User: What chemical problem does ferrous iron transport protein A from Allomuricauda pose for a nanobody?

Advisor: The site mixes greasy side chains with charged ones across loops, strands and helices. A binder must cover the former without stranding the latter away from water. All structures and binding effects here are predictions, not measurements.

User: The target is MATVADLTQGQKGIIKDFAEHVLPIKLLELGCLPGNSIELIQVAPLNDPIYINLSGSHIAIRRSLAELIELDIIEETQAL

The starting nanobody is QVQLAESGGGLVQPGGSLRLSCSASGGDFDDLSFGWYRQAPGKQRELVASIEDGYTGYTNYADSVKGRFTISRDNVEKRVYLEMNNLKPEDTAVYYCNAFDIMDEYWGQGTQVTVSS

Predicted structure:
């Protein structure tokens, strides 16, 4: 099972599932919903937080929260 | 703008307890995610415990402190706490309060905790 915490810099994934009552409401409002995309922009020097592009918004989240967001990771060679 | 101030550090014997407090001013306290980090001399700063916004309250702990430390938040008084029990010499460090507001990260100046007989 892949999560946001499994992305590498520049890698994208499509949100698959998460426990809504655990995620901050601000993430839900910014579009952290199944079917939307997330891209890892970078990881802070202390390996936490991580910086993501969530549907056009650049935000920081803790790695422990990233581990709760299940993704289908998009690979460069992924067939359509 | 969010300003963070830590207090409650000090000298304690092994097996003792301390409660750290972080007061936050500015910003929207309920939307902030908070964490406590620590940095021992000559070591990298590390996350000790975190608590998400005031609505979900999801907490996480480093393995080295699970069962001994408890993070909590008081959304009325706009404070975050770290209750530290059964303290060990290896817990000696400067403890920092940290917060996120989506795009911005904030740090306090730190409070020293020394565990020594």
């Amino acid at each position: 099972m892949a999560t946001v915490a499994d992305l590498t810099q520049g890698q994208k994934g499509i949100i698959k599932d998460f426990a809504e009552h655990v995620l901050p409401i601000k993430l839900l409002e910014l579009g952290c919903l199944p079917g939307n995309s997330i891209e890892l922009i970078q990881v802070a020097p202390l390996n936490d937080p991580i910086y993501i592009n969530l549907s056009g918004s650049h935000i920081a989240i803790r790695r422990s929260l990233a581990e709760l967001i299940e993704l289908d990771i998009i690979e460069e060679t992924q067939a359509l | 703008q969010v300003q963070l101030a830590e207090s409650g550090g000090g000298l304690v014997q092994p097996g003792g307890s301390l409660r750290l407090s972080c007061s936050a001013s500015g910003g929207d306290f309920d939307d902030l995610s908070f964490g406590w980090y620590r940095q021992a001399p000559g070591k990298q700063r590390e996350l000790v415990a975190s608590i998400e916004d005031g609505y979900t309250g999801y907490t996480n702990y480093a393995d080295s402190v699970k069962g001994r430390f408890t993070i909590s938040r008081d959304n009325v008084e706009k404070r975050v706490y770290l209750e530290m029990n059964n303290l060990k010499p290896e817990d000696t460090a400067v403890y920092y309060c940290n917060a996120f507001d989506i795009m911005d990260e904030y740090w306090g100046q730190g409070t020293q905790v020394t565990v020594s007989s």

How are residues named?

Advisor: Numbering runs sequentially along each chain, with no antibody scheme. Swaps are always in the binder, and three-letter names mean target residues unless marked as the binder's.

User: The first trial combines serine 33 to glycine, tyrosine 55 to histidine and tyrosine 58 to asparagine. The serine hydrogen-bonds to Arg62, tyrosine 55 has no steady contact, and tyrosine 58 rests on Val22 and Leu68. Does binding go down?

Advisor: Yes, predicted binding drops, and no reliable pose emerges. No single swap can be blamed, and the starting design remains the current lead.

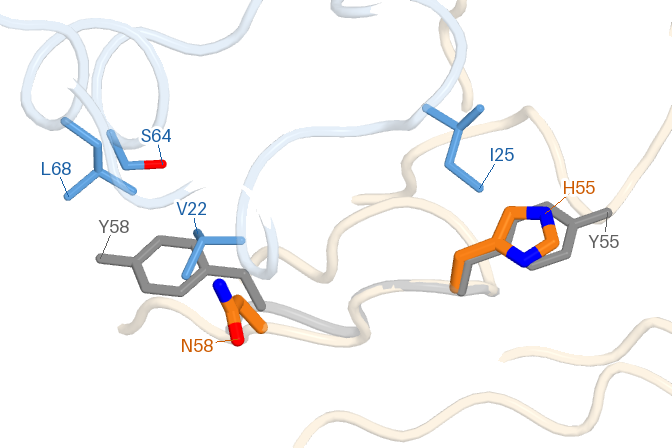
Tyrosine 58 to asparagine and tyrosine 55 to histidine, overlaid on the earlier pose near Val22, Ile25 and Leu68, with old side chains gray, new ones orange and target residues blue. Each close-up shows one of several predicted models, with close polar atoms joined by dashes; the text follows the consensus of the predictions, so the two can differ.

User: Tighter or looser after only tyrosine 58 to lysine, in CDR2 against Val22 and Leu68?

Advisor: Looser, by prediction, with an uncertain pose. A charge probably suits those greasy neighbors poorly.

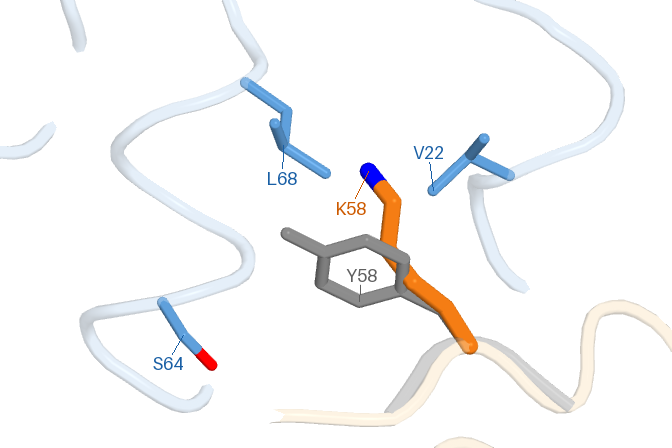
Tyrosine 58 to lysine, overlaid on the earlier pose near Val22 and Leu68.

User: In CDR3, isoleucine 102 touches Lys26, Leu30 and Ile59, and pairs backbones with Ala60. How would binding shift with isoleucine 102 to leucine?

Advisor: It would probably not shift. Leucine loses only Leu30, and similar size and greasiness likely make the two interchangeable. Isoleucine stays.

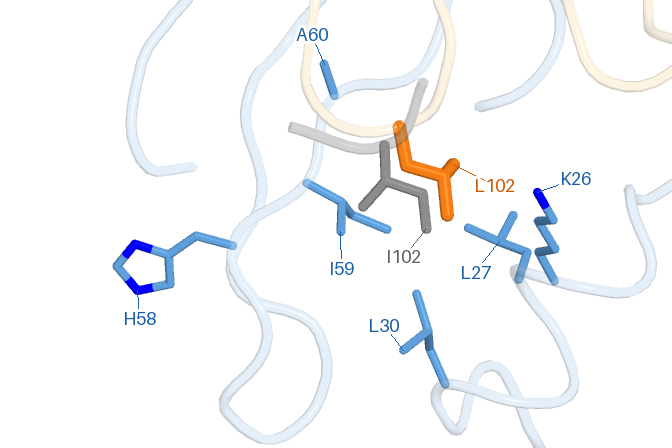
Isoleucine 102 to leucine beside Lys26, Leu30, Ile59 and Ala60.

User: Characterise phenylalanine 100 to leucine, where the CDR3 ring lies against Pro49, Ala60 and Arg62.

Advisor: Improved predicted binding, making this the current lead. Leucine keeps those partners and adds Ile61, suggesting that a smaller, branched side chain seats better. Elsewhere, binder Gln44 reaches Leu46, while binder Phe34 and Ser50 loosen their contacts with Arg62.

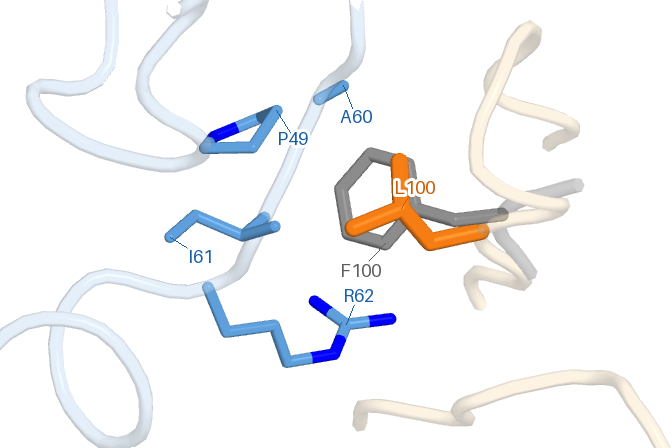
Phenylalanine 100 to leucine among Pro49, Ala60, Ile61 and Arg62.

User: Does glutamate 105 to methionine, against Pro49, make a better or worse binder?

Advisor: Neither; it stays comparable in the model and is not kept. Methionine also leans on Pro49, so that contact seems not to need a charge.

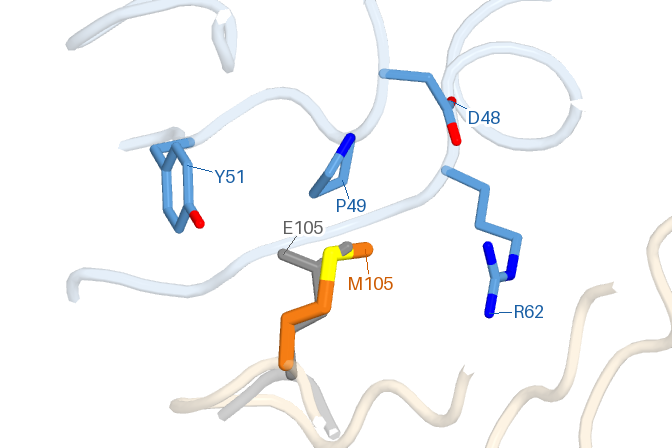
Glutamate 105 to methionine near Asp48 and Pro49.

User: Take serine 33 to tryptophan, aspartate 53 to leucine and threonine 56 to histidine. The originals contact Arg62, Pro24 and Val22, respectively. Better or worse than the current lead?

Advisor: Far worse, as predicted, with no dependable pose. Crowding beside Arg62 is plausible, but the swaps cannot be separated.

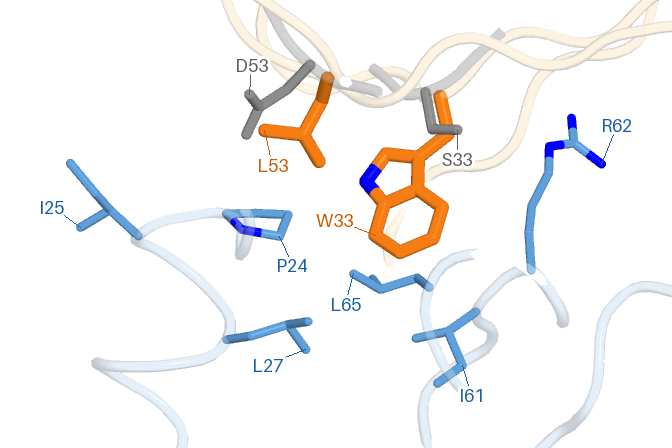
Serine 33 to tryptophan and aspartate 53 to leucine near Pro24 and Arg62.

User: Serine 50 in CDR2 just grazes Arg62 and Ser64. If I introduce serine 50 to methionine, does binding go down?

Advisor: Yes, it is predicted to drop, and the pose becomes uncertain. This polar spot may lack room for a long, greasy chain.

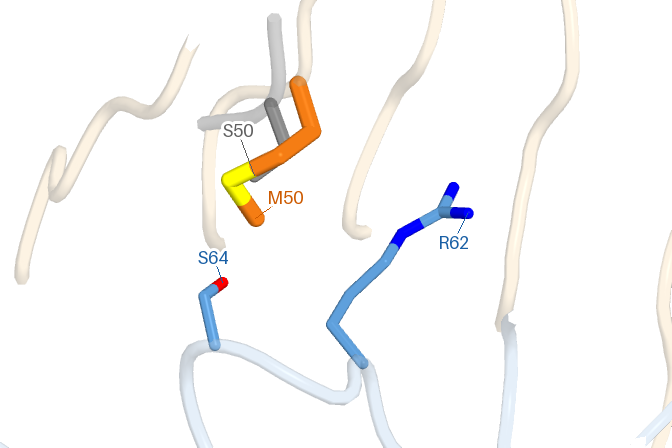
Serine 50 to methionine beside Arg62 and Ser64.

User: Tighter or looser after methionine 103 to tyrosine, where CDR3 brushes His58 and Ile59?

Advisor: Tighter in the prediction, and it becomes the current lead. Tyrosine settles on Ile59, which binder Ile102 gives up, and binder Tyr37 hydrogen-bonds to the Asp48 backbone. Firmer packing along the strand may contribute.

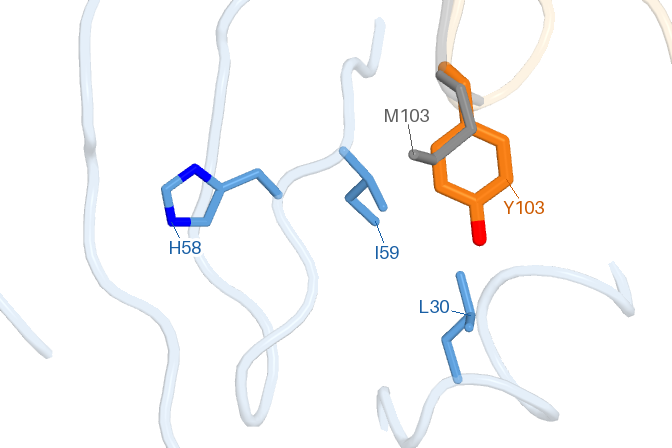
Methionine 103 to tyrosine near His58 and Ile59.

User: Serine 33 in CDR1 lies against Arg62 and hydrogen-bonds to it, including through backbone. How would binding shift with serine 33 to tyrosine alone?

Advisor: It would likely weaken sharply, leaving no trustworthy pose. A ring probably cannot fit where the small hydroxyl meets the arginine.

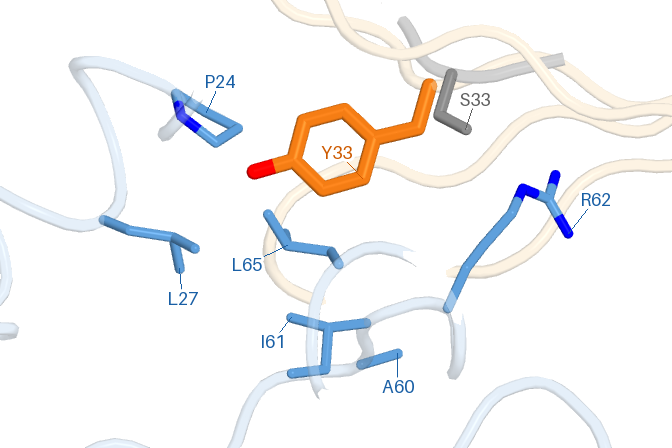
Serine 33 to tyrosine near Leu27, Arg62 and Leu65.

User: Characterise leucine 100 to lysine, amid Pro49, Ala60, Ile61 and Arg62.

Advisor: Severely impaired predicted binding, without a settled pose. Lysine would presumably bury a positive charge next to the arginine's own.

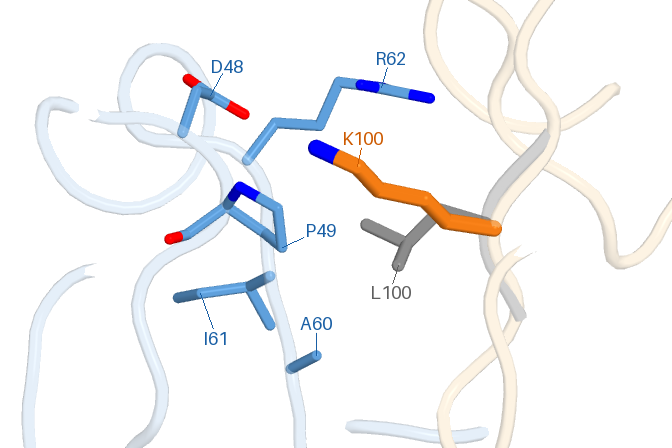
Leucine 100 to lysine, overlaid on the earlier pose near Pro49, Ile61 and Arg62.

User: Does tyrosine 103 to phenylalanine, on Ile59, make a better or worse binder?

Advisor: A worse one, the model predicts. Phenylalanine only skims His58 and Ile59. The hydroxyl seems to matter, although it has no steady hydrogen bond to the target here to explain why.

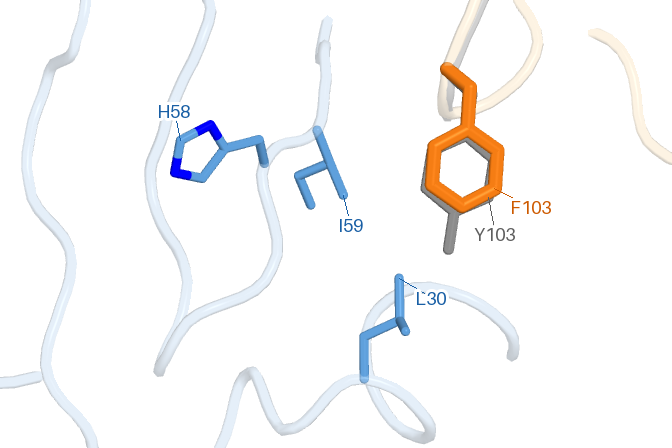
Tyrosine 103 to phenylalanine beside His58 and Ile59.

User: Tyrosine 58 now hydrogen-bonds to the Val22 backbone and rests on Leu68. Would tyrosine 58 to glutamine bind better or worse than the current lead?

Advisor: Worse, by prediction. Glutamine hardly reaches Leu68, and binder Thr56 and Tyr103 lose their packing on Pro24 and Ile59. Like lysine, it is probably too polar for this patch.

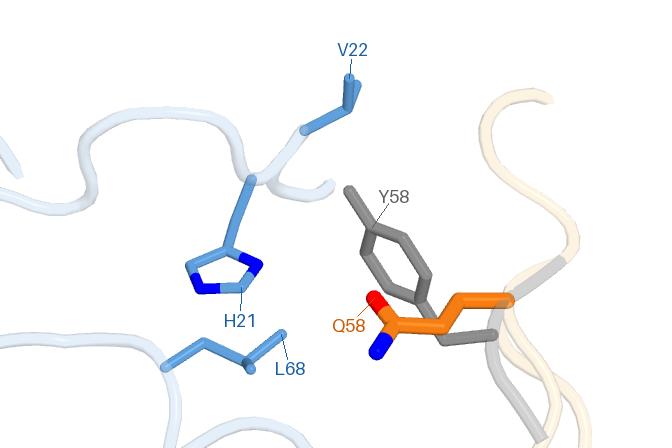
Tyrosine 58 to glutamine near Val22 and Leu68.

User: Glutamate 52 in CDR2 lies against Leu65. If I introduce glutamate 52 to aspartate, does binding go down?

Advisor: Yes, predicted binding falls steeply. Aspartate makes only glancing contact with Arg62, Ser64 and Leu65. The charge is unchanged, so the missing carbon's reach probably matters.

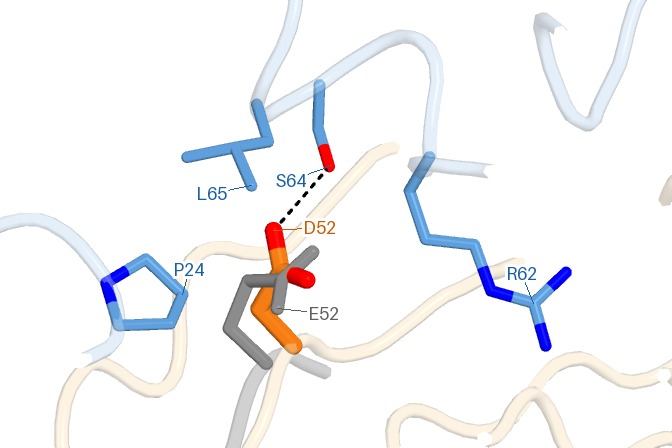
Glutamate 52 to aspartate near Arg62, Ser64 and Leu65.

User: Tighter or looser after leucine 100 to tyrosine, in the pocket of Pro49, Ala60, Ile61 and Arg62?

Advisor: Much looser in the model, with no convincing pose. Phenylalanine already trails leucine here, and an added hydroxyl likely worsens the crowding.

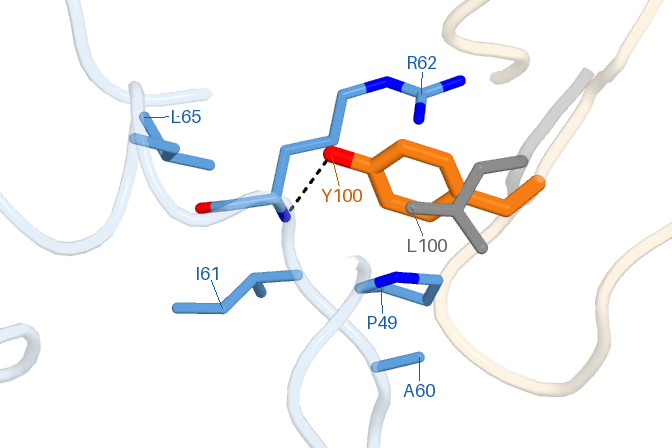
Leucine 100 to tyrosine among Pro49, Ala60, Ile61 and Arg62.

User: Isoleucine 102 now touches Lys26 and Leu30, still pairing with Ala60. How would binding shift with isoleucine 102 to tryptophan?

Advisor: It would probably strengthen, and this becomes the current lead. Tryptophan keeps Lys26 and the backbone bond, and trades Leu30 for Pro24, Leu27, Ile61 and Leu65. Its broad ring seems to fill a hydrophobic hollow that isoleucine and leucine cannot span. Binder Tyr103 also gains packing and a hydrogen bond with Lys26.

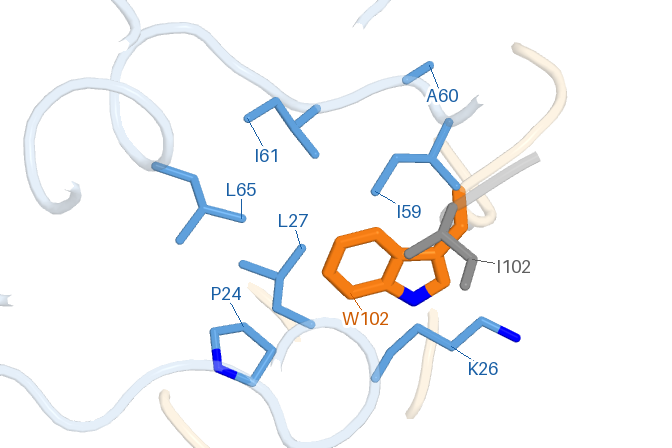
Isoleucine 102 to tryptophan among Pro24, Lys26, Leu27, Ile61 and Leu65.

User: Characterise tyrosine 103 to glutamate, given those Lys26 contacts and the packing on Ile59.

Advisor: Impaired predicted binding. Glutamate forms no salt bridge with Lys26 and merely grazes Tyr51 and Ala60. The position seems to want ring and hydroxyl together.

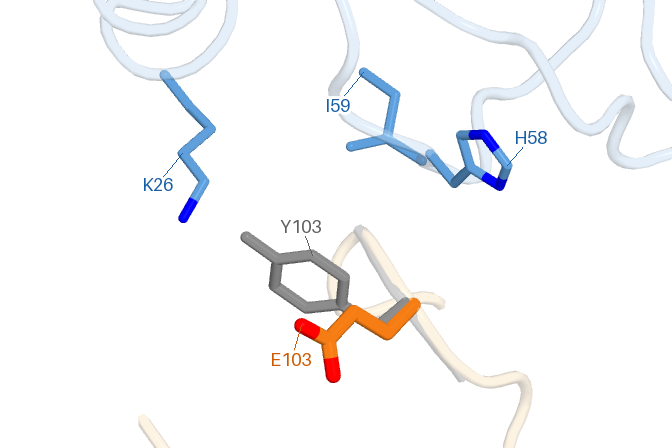
Tyrosine 103 to glutamate near Lys26 and Ile59.

User: Consider aspartate 53 to valine, glycine 54 to alanine and tyrosine 55 to aspartate. Of these CDR2 residues, only aspartate 53 has a steady partner, Pro24. Better or worse binder?

Advisor: A better one, as predicted, and all three enter the current lead. Valine rests on Pro24, alanine has no steady contact, and the new aspartate hydrogen-bonds to the Ile25 backbone. Binder Thr56 gains Leu23, while binder Tyr58 and Tyr103 stop packing on Val22 and Lys26. The loop may fit better overall, but no swap can be credited alone.

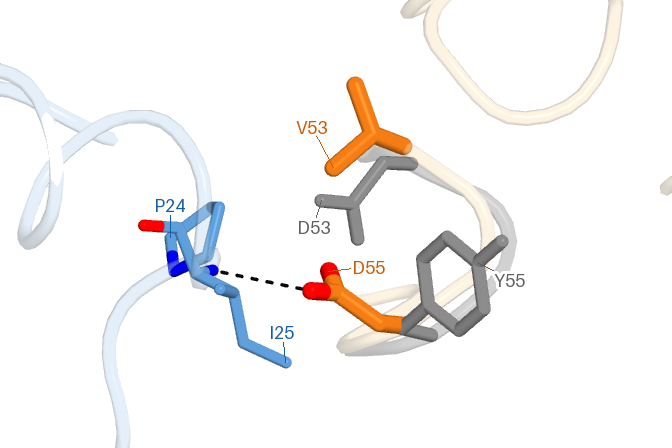
Aspartate 53 to valine and tyrosine 55 to aspartate beside Pro24 and Ile25.

User: Would phenylalanine 34 to aspartate, in CDR1 at the fringe of Arg62, bind better or worse than the current lead?

Advisor: Worse, in the prediction. Aspartate forms no salt bridge and remains marginal to Arg62, while binder Leu100 slips off Ala60. The ring may support the nanobody's own fold.

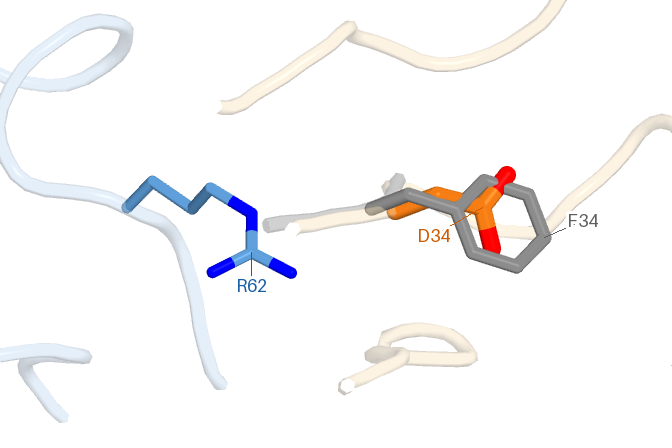
Phenylalanine 34 to aspartate near Arg62.

User: If I introduce tyrosine 58 to leucine, where the ring meets Leu68 and the hydrogen bond reaches the Val22 backbone, does binding go down?

Advisor: No, predicted binding holds steady, and tyrosine stays. Leucine touches both only lightly, while binder Thr56 picks up Val22. Given lysine and glutamine, hydrophobic character seems more important than the hydrogen bond.

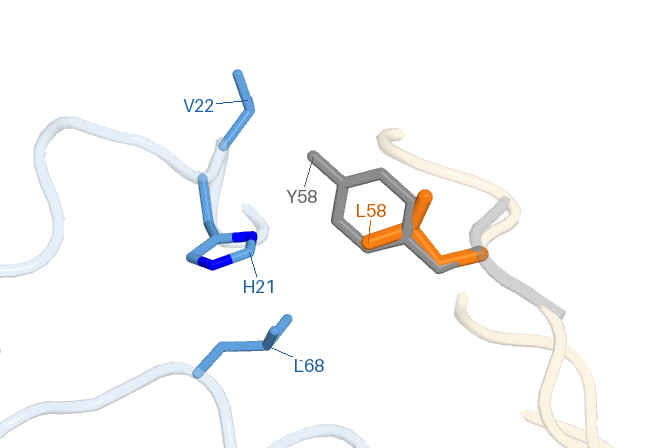
Tyrosine 58 to leucine near Val22 and Leu68.

User: Which design comes out best overall?

Advisor: The one carrying binder Val53, Ala54, Asp55, Leu100, Trp102 and Tyr103. It is predicted to bind far better than the start, with a confidently modelled interface.

Its sequence is QVQLAESGGGLVQPGGSLRLSCSASGGDFDDLSFGWYRQAPGKQRELVASIEVADTGYTNYADSVKGRFTISRDNVEKRVYLEMNNLKPEDTAVYYCNALDWYDEYWGQGTQVTVSS

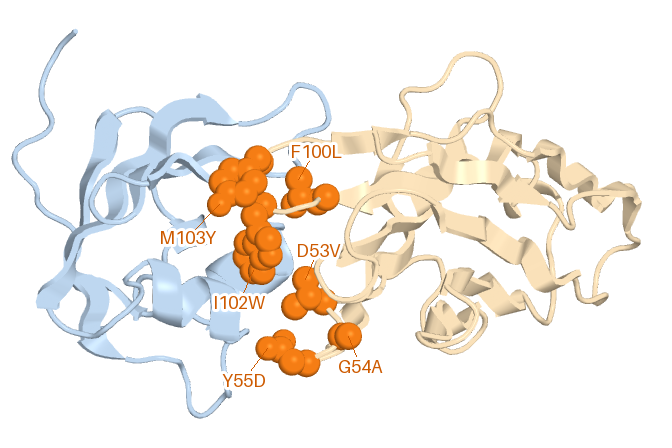
The final complex, with the target pale blue, the binder pale orange and changed side chains as orange spheres.

User: What does this target want from a binder?

Advisor: In CDR3, the predictions favor leucine at 100 beside Pro49 and Ile61, tryptophan at 102 across the hollow around Leu27, and tyrosine at 103 on Ile59. Around Arg62 they favor small serines at binder positions 33 and 50, with phenylalanine kept at 34. In CDR2 they favor glutamate's reach at 52, valine, alanine and aspartate as a set at 53 to 55, and tyrosine or leucine at 58.

They disfavor bulk at 33 or 50, rings or lysine at 100, lysine or glutamine at 58, and shortening 52. Acids at 34 or 103 also fare poorly in the models, even with a positive target residue nearby.